# Nanobody substitutions against a Colicin D immunity protein domain

The target, a bacterial Colicin D immunity protein domain-containing protein: MNLNEFKDCLAKIRENKENRAAQVQNFQNKIWNDEFDNMPENEKEILRTLAYDLDYYEPAQELRSEDPSYYGDERLVLEIEKVLSLL

The starting nanobody, numbered sequentially: QVQLVESGGGSVQAGGSLRLSCAASGSTFSYLRMAWFRQAPGKGREGVAVIMRTGHYGDAVKGRFTISQDNAKNTLYLQMNSLKPEDTAMYYCAARPPGGRLHELFEDDEYDYWGQGTQVTVSS

Every structure and binding effect here is a computed estimate, not a measurement.

## R33H+M52G

In the starting binder, our template, Arg33 hydrogen-bonds to target Tyr52 and pairs with target Asp55, while Met52 rests against target Asp55 and Tyr56. Does R33H+M52G weaken or strengthen the modelled grip?

Prediction: Neither, so the template stays. Binder His33 hydrogen-bonds to both of arginine's partners, but the pose shifts and hydrogen bonds to target Tyr56 disappear. Gains and losses may cancel.

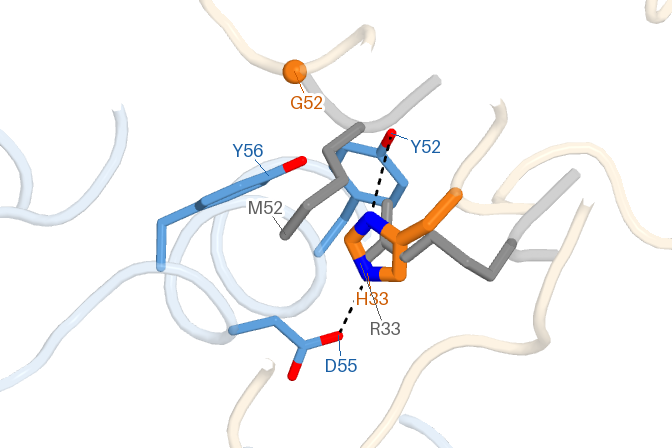
R33H+M52G beside target Tyr52, Asp55 and Tyr56, with old side chains gray, new ones orange and target residues blue. The close-ups each come from a single predicted structure, whose polar contacts are dashed; the text follows the consensus of the predictions, so the two can differ.

## T54E+P98V

Binder Thr54 bonds through its backbone to target Tyr56, and binder Pro98 lies against target Trp32. Would one anticipate weaker binding from T54E+P98V?

Prediction: Yes, weaker. Both contacts survive and glutamate reaches target Ser69, but binder Arg33 loses its hydrogen bond to target Tyr52. Adding an acid near an acidic surface, or losing proline's rigidity, could be responsible.

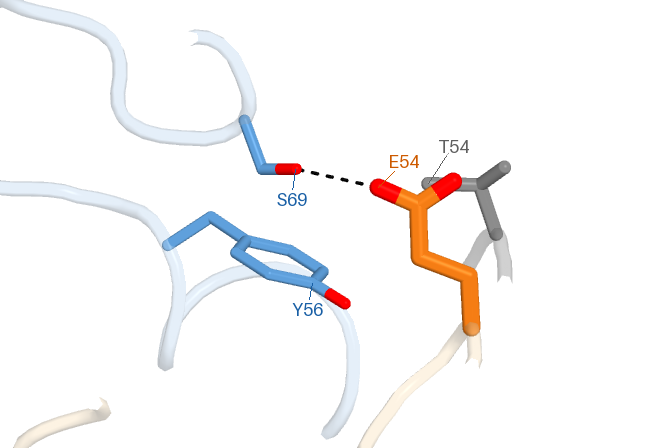
T54E beside target Tyr56 and Ser69.

## R53F+P98V

Binder Arg53 forms a salt bridge with target Asp53 and contacts target Tyr56, while binder Pro98 meets target Trp32. Should we prioritize R53F+P98V?

Prediction: No, expected binding falls sharply. The candidate finds no reliable placement. Phenylalanine cannot form the salt bridge, though valine may share the blame.

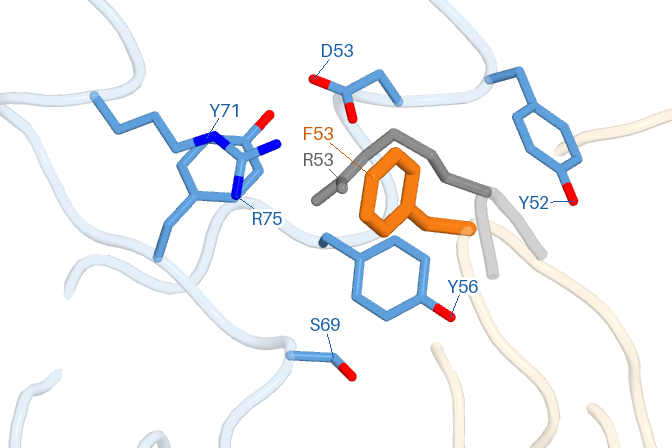
R53F with target Tyr52, Asp53, Tyr56, Ser69 and Arg75.

## R33K+M52R

Binder Arg33 and Met52 both touch target Asp55. Is computed binding gained or reduced with R33K+M52R?

Prediction: Greatly reduced. No dependable arrangement emerges, so contacts offer no explanation. Placing positive charges near an aspartate is evidently not enough.

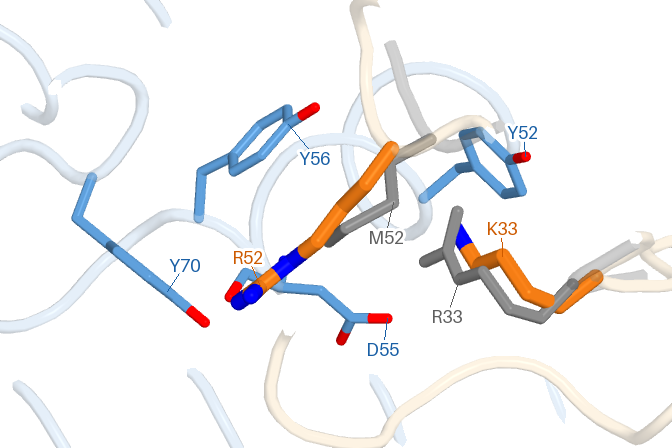
R33K+M52R laid onto the template's pose, beside target Tyr52, Asp55, Tyr56 and Tyr70.

## T54S+E104G

Binder Thr54 has its backbone bond to target Tyr56, whereas binder Glu104 has no lasting partner. Would you expect T54S+E104G to destabilise the complex?

Prediction: No, it is likely stabilised, and this candidate becomes the template. The pose shifts, serine only grazes target Ser69, and the glycine backbone bonds to target Glu66. Removing an acid near that glutamate plausibly helps, although neither substitution is tested alone.

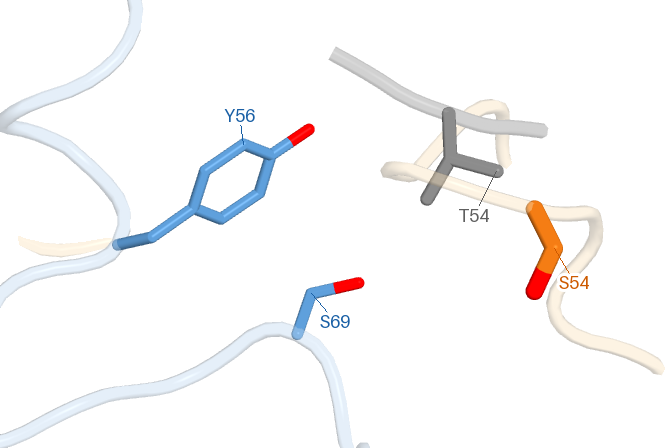
T54S beside target Tyr56 and Ser69.

## M52G+S54T

Binder Met52 now nestles among target Tyr56, Asp67, Ser69 and Tyr70, and binder Ser54 brushes that serine. Does M52G+S54T loosen or tighten the modelled grip?

Prediction: It loosens it. Threonine hydrogen-bonds to target Ser69, but glycine gives up nearly all of methionine's packing. M52G was tolerated earlier with another partner and pose, so its cost may depend on context.

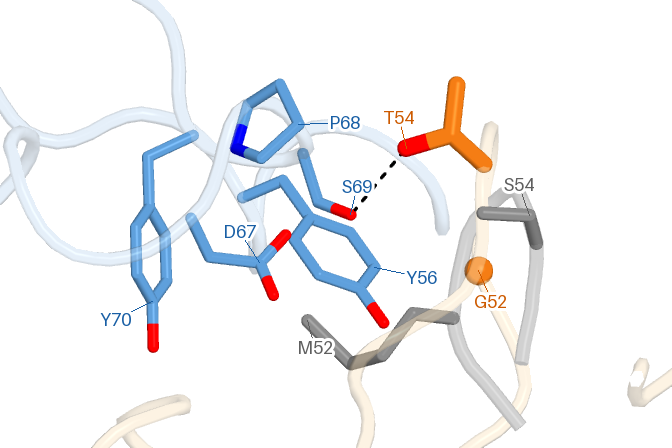
M52G+S54T beside target Tyr56 and Asp67 through Tyr70.

## R53W+L105H

Binder Arg53 pairs with target Asp53 and touches target Tyr56 and Ser69. Binder Leu105 leans on target Glu66 and bonds to it through the backbone. Would one anticipate R53W+L105H binding less well than the template?

Prediction: Yes, far less well. Its placement is uncertain. As with phenylalanine, a bulky ring may fit poorly at binder position 53, but the leucine's loss could also matter.

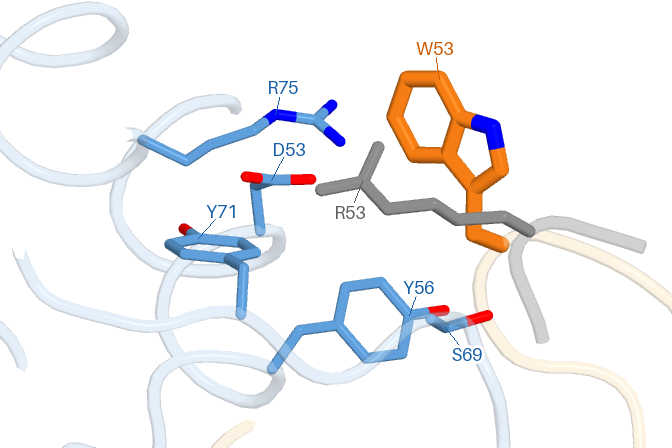
R53W laid onto the template's pose, with target Asp53, Tyr56, Ser69, Tyr71 and Arg75.

## Y31W+R33H

Binder Tyr31 touches target Trp32, Arg48 and Tyr52 and hydrogen-bonds to target Glu45. Binder Arg33 engages target Tyr52, Asp55 and Tyr56. Does Y31W+R33H deserve priority?

Prediction: Yes, expected binding rises, making this the template. Tryptophan gives up the bond to target Glu45 but adds contact with target Thr49, while histidine hydrogen-bonds to target Tyr52 and Asp55. The broader indole probably covers this patch better, and the salt bridge appears dispensable, though credit belongs to the pair.

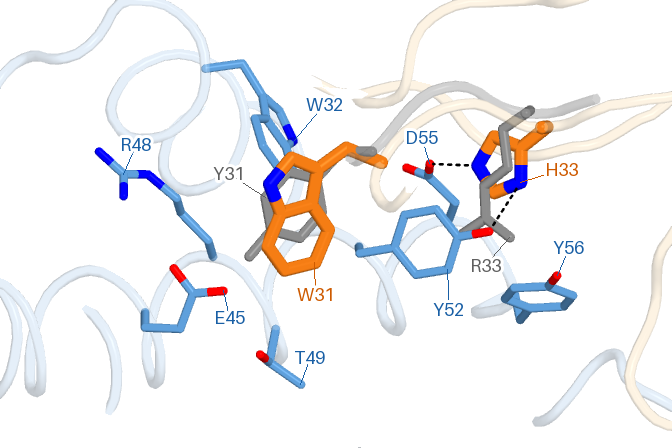
Y31W+R33H among target Trp32, Glu45, Arg48, Thr49, Tyr52, Asp55 and Tyr56.

## R53H+G104P

Binder Arg53 now contacts target Ser69 and sits near the like-charged target Arg75, without its former salt bridge. Binder Gly104 bonds to target Glu66. Is computed binding gained or reduced with R53H+G104P?

Prediction: Gained, and both substitutions join the template. Histidine keeps target Ser69 and adds contact with target Tyr56. Proline, lacking a backbone NH, loses glycine's bond, but binder His103 gains one to target Glu66. Less charge repulsion and a stiffer CDR3 loop may both contribute.

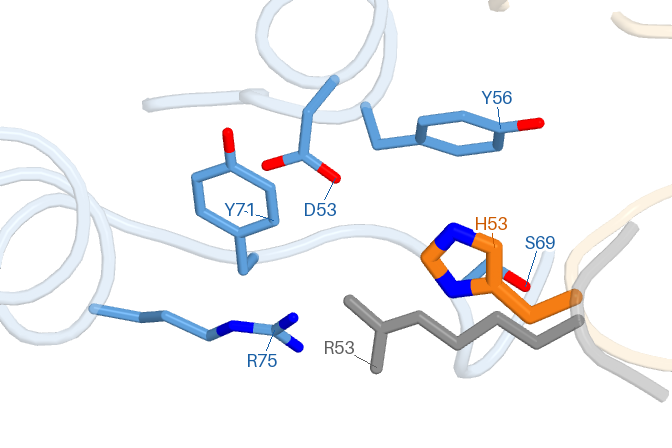
R53H with target Asp53, Tyr56, Ser69, Tyr71 and Arg75.

## P98Y+L105I

Binder Pro98 still meets target Trp32, and binder Leu105 lies against target Glu66 and Tyr70. Would you expect P98Y+L105I to destabilise the complex?

Prediction: Yes, severely. No trustworthy pose results. Losing proline or branching the side chain closer to the backbone might distort CDR3.

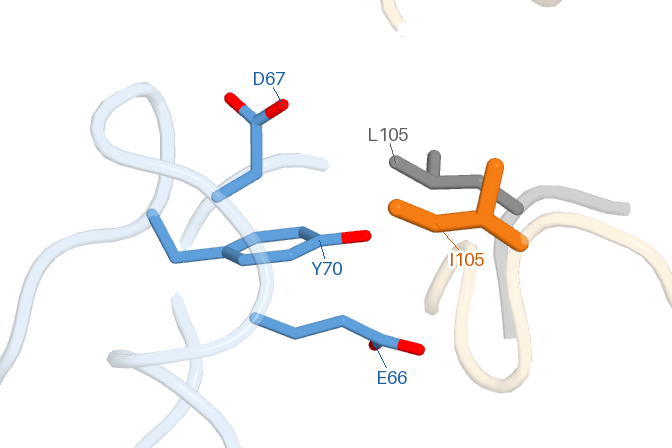
L105I beside target Glu66, Asp67 and Tyr70.

## G99E+L102M

The backbone of binder Gly99 bonds to target Gln25 and Asp55, while binder Leu102 touches target Asp55, Tyr56 and Tyr70. What does G99E+L102M do to the modelled grip?

Prediction: It weakens it greatly. Glycine's bonds vanish, and methionine misses target Tyr56. Glutamate probably crowds a close backbone approach and repels the aspartate.

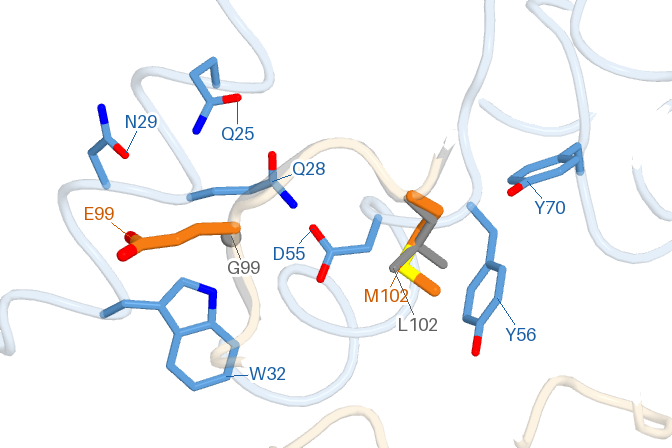
G99E+L102M among target Gln25, Trp32, Asp55, Tyr56 and Tyr70.

## G100Y+L102N

Binder Gly100 only skims target Gln25 and Asp55, beside the patch that binder Leu102 covers. Would one anticipate weaker binding from G100Y+L102N?

Prediction: Yes, much weaker. The new residues make backbone bonds to target Asp55 and Tyr70 respectively, but leucine's packing is gone. Those bonds seem a poor exchange for nonpolar contact with the target's tyrosines.

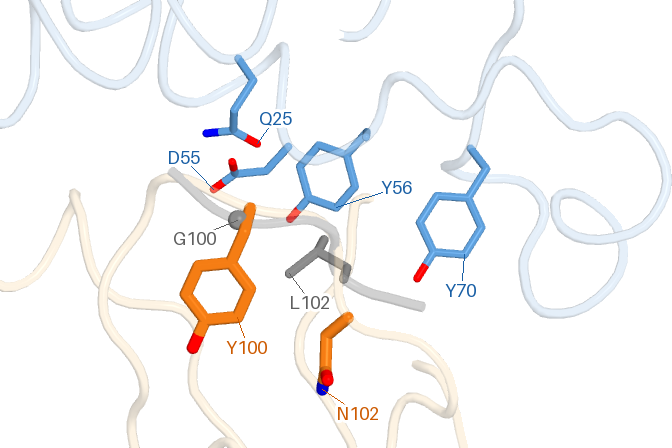
G100Y+L102N beside target Gln25, Asp55, Tyr56 and Tyr70.

## M52E+H103N

Binder Met52 spans target Tyr56, Asp67, Ser69 and Tyr70. Binder His103 touches target Leu63 and bonds to target Glu66 and Tyr70. Should we prioritize M52E+H103N?

Prediction: No, expected binding drops steeply. Glutamate retains only target Tyr56, perhaps repelled by target Asp67. Asparagine bonds to target Glu58 but abandons target Leu63 and Glu66.

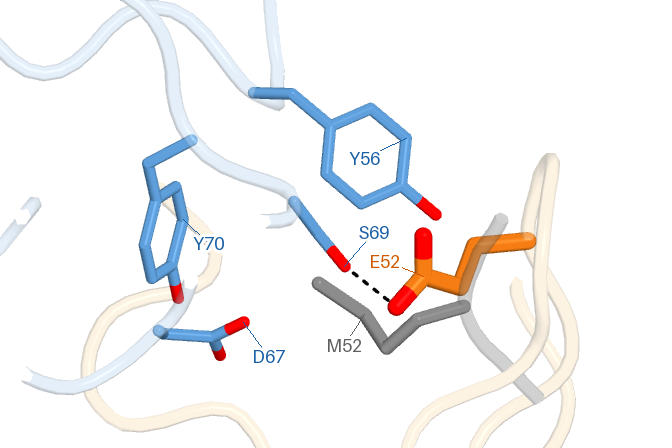
M52E beside target Tyr56, Asp67, Ser69 and Tyr70.

## P98V+H103G

Binder Pro98 rests on target Trp32, while binder His103 links target Leu63, Glu66 and Tyr70. Is computed binding gained or reduced with P98V+H103G?

Prediction: Sharply reduced. The complex cannot be placed with certainty. Removing both rings may leave CDR3 too flexible and short of contacts.

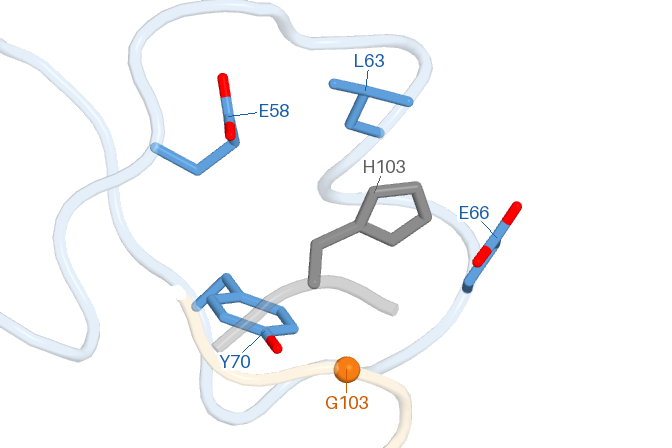
H103G with target Glu58, Leu63, Glu66 and Tyr70.

## H53N+H103Y

Binder His53 touches target Tyr56 and Ser69, and binder His103 hydrogen-bonds to target Glu66 and Tyr70. Would you expect H53N+H103Y to destabilise the complex?

Prediction: Yes, substantially. Asparagine loses target Tyr56, while tyrosine lies against target Leu63 and Glu66 without either hydrogen bond. Histidine's compact, polar ring may suit both sites better.

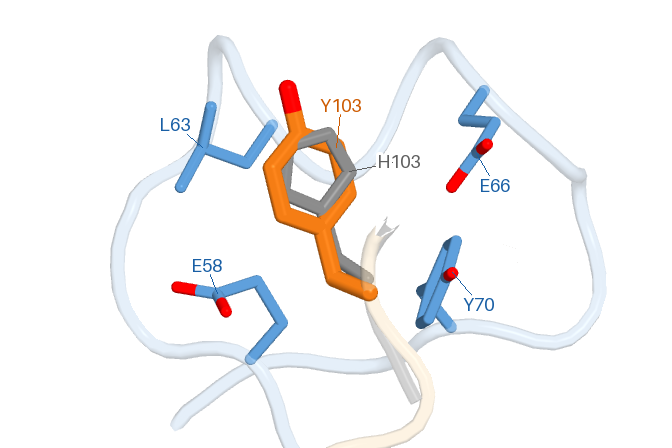
H103Y with target Glu58, Leu63, Glu66 and Tyr70.

## G99Y+P104Q

Binder Gly99 bonds to target Gln25 and Asp55, and binder Pro104 makes only glancing contact with target Glu66. Does G99Y+P104Q weaken or strengthen the modelled grip?

Prediction: It weakens it greatly. No convincing pose emerges. As with glutamate, there may be no room for a side chain at binder position 99, though losing proline could contribute.

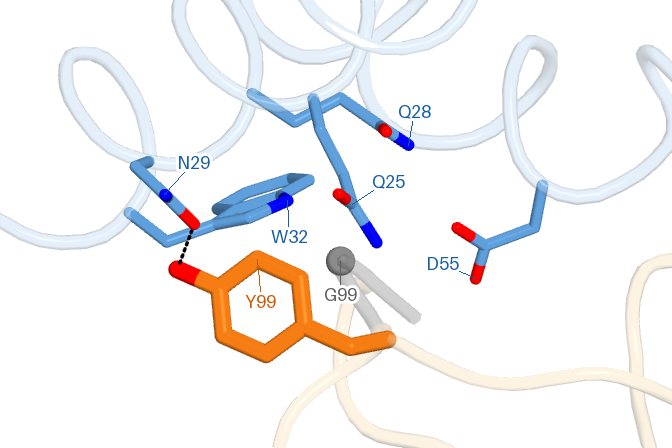
G99Y with target Gln25, Gln28, Asn29, Trp32 and Asp55.

## What this target wants

The best design carries Y31W+R33H+R53H+T54S+E104P and is predicted to bind far better than the start, with a confidently modelled interface.

Its sequence: QVQLVESGGGSVQAGGSLRLSCAASGSTFSWLHMAWFRQAPGKGREGVAVIMHSGHYGDAVKGRFTISQDNAKNTLYLQMNSLKPEDTAMYYCAARPPGGRLHPLFEDDEYDYWGQGTQVTVSS

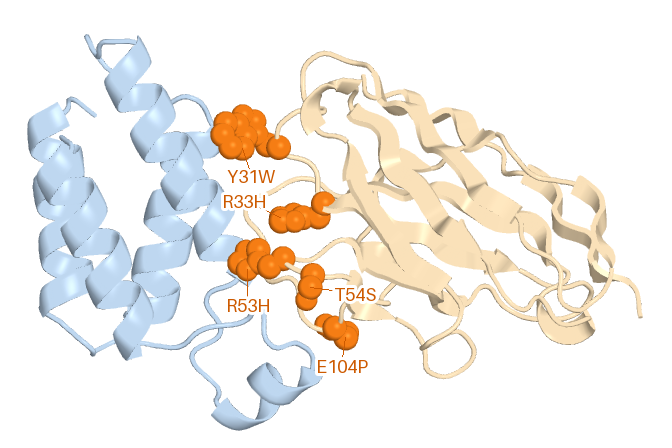
The final complex, target pale blue and binder pale orange, with side chains that differ from the start as orange spheres.

Because substitutions come in pairs, individual preferences remain inferences. The predictions favor a broad aromatic at binder position 31, covering target Trp32, Arg48, Thr49 and Tyr52. They favor histidines at binder 33, 53 and 103, combining packing with hydrogen bonds around target Tyr52 and Asp55, Tyr56 and Ser69, and Leu63 and Glu66 respectively.

Nonpolar binder Met52, Leu102 and Leu105 cover the region around target Tyr56 and Tyr70. Binder His56 and Arg101, never varied, supply polar partners for target Asp67 and Glu58. The favored loops keep a small serine at binder 54, glycines at 99 and 100, and prolines at 98 and 104.

The predictions argue against acids at binder 52, 54, 99 and 104, large hydrophobic rings at 53, and bulk at 99. Although this target surface is acidic, they favor close-fitting, largely neutral side chains over additional positive charge.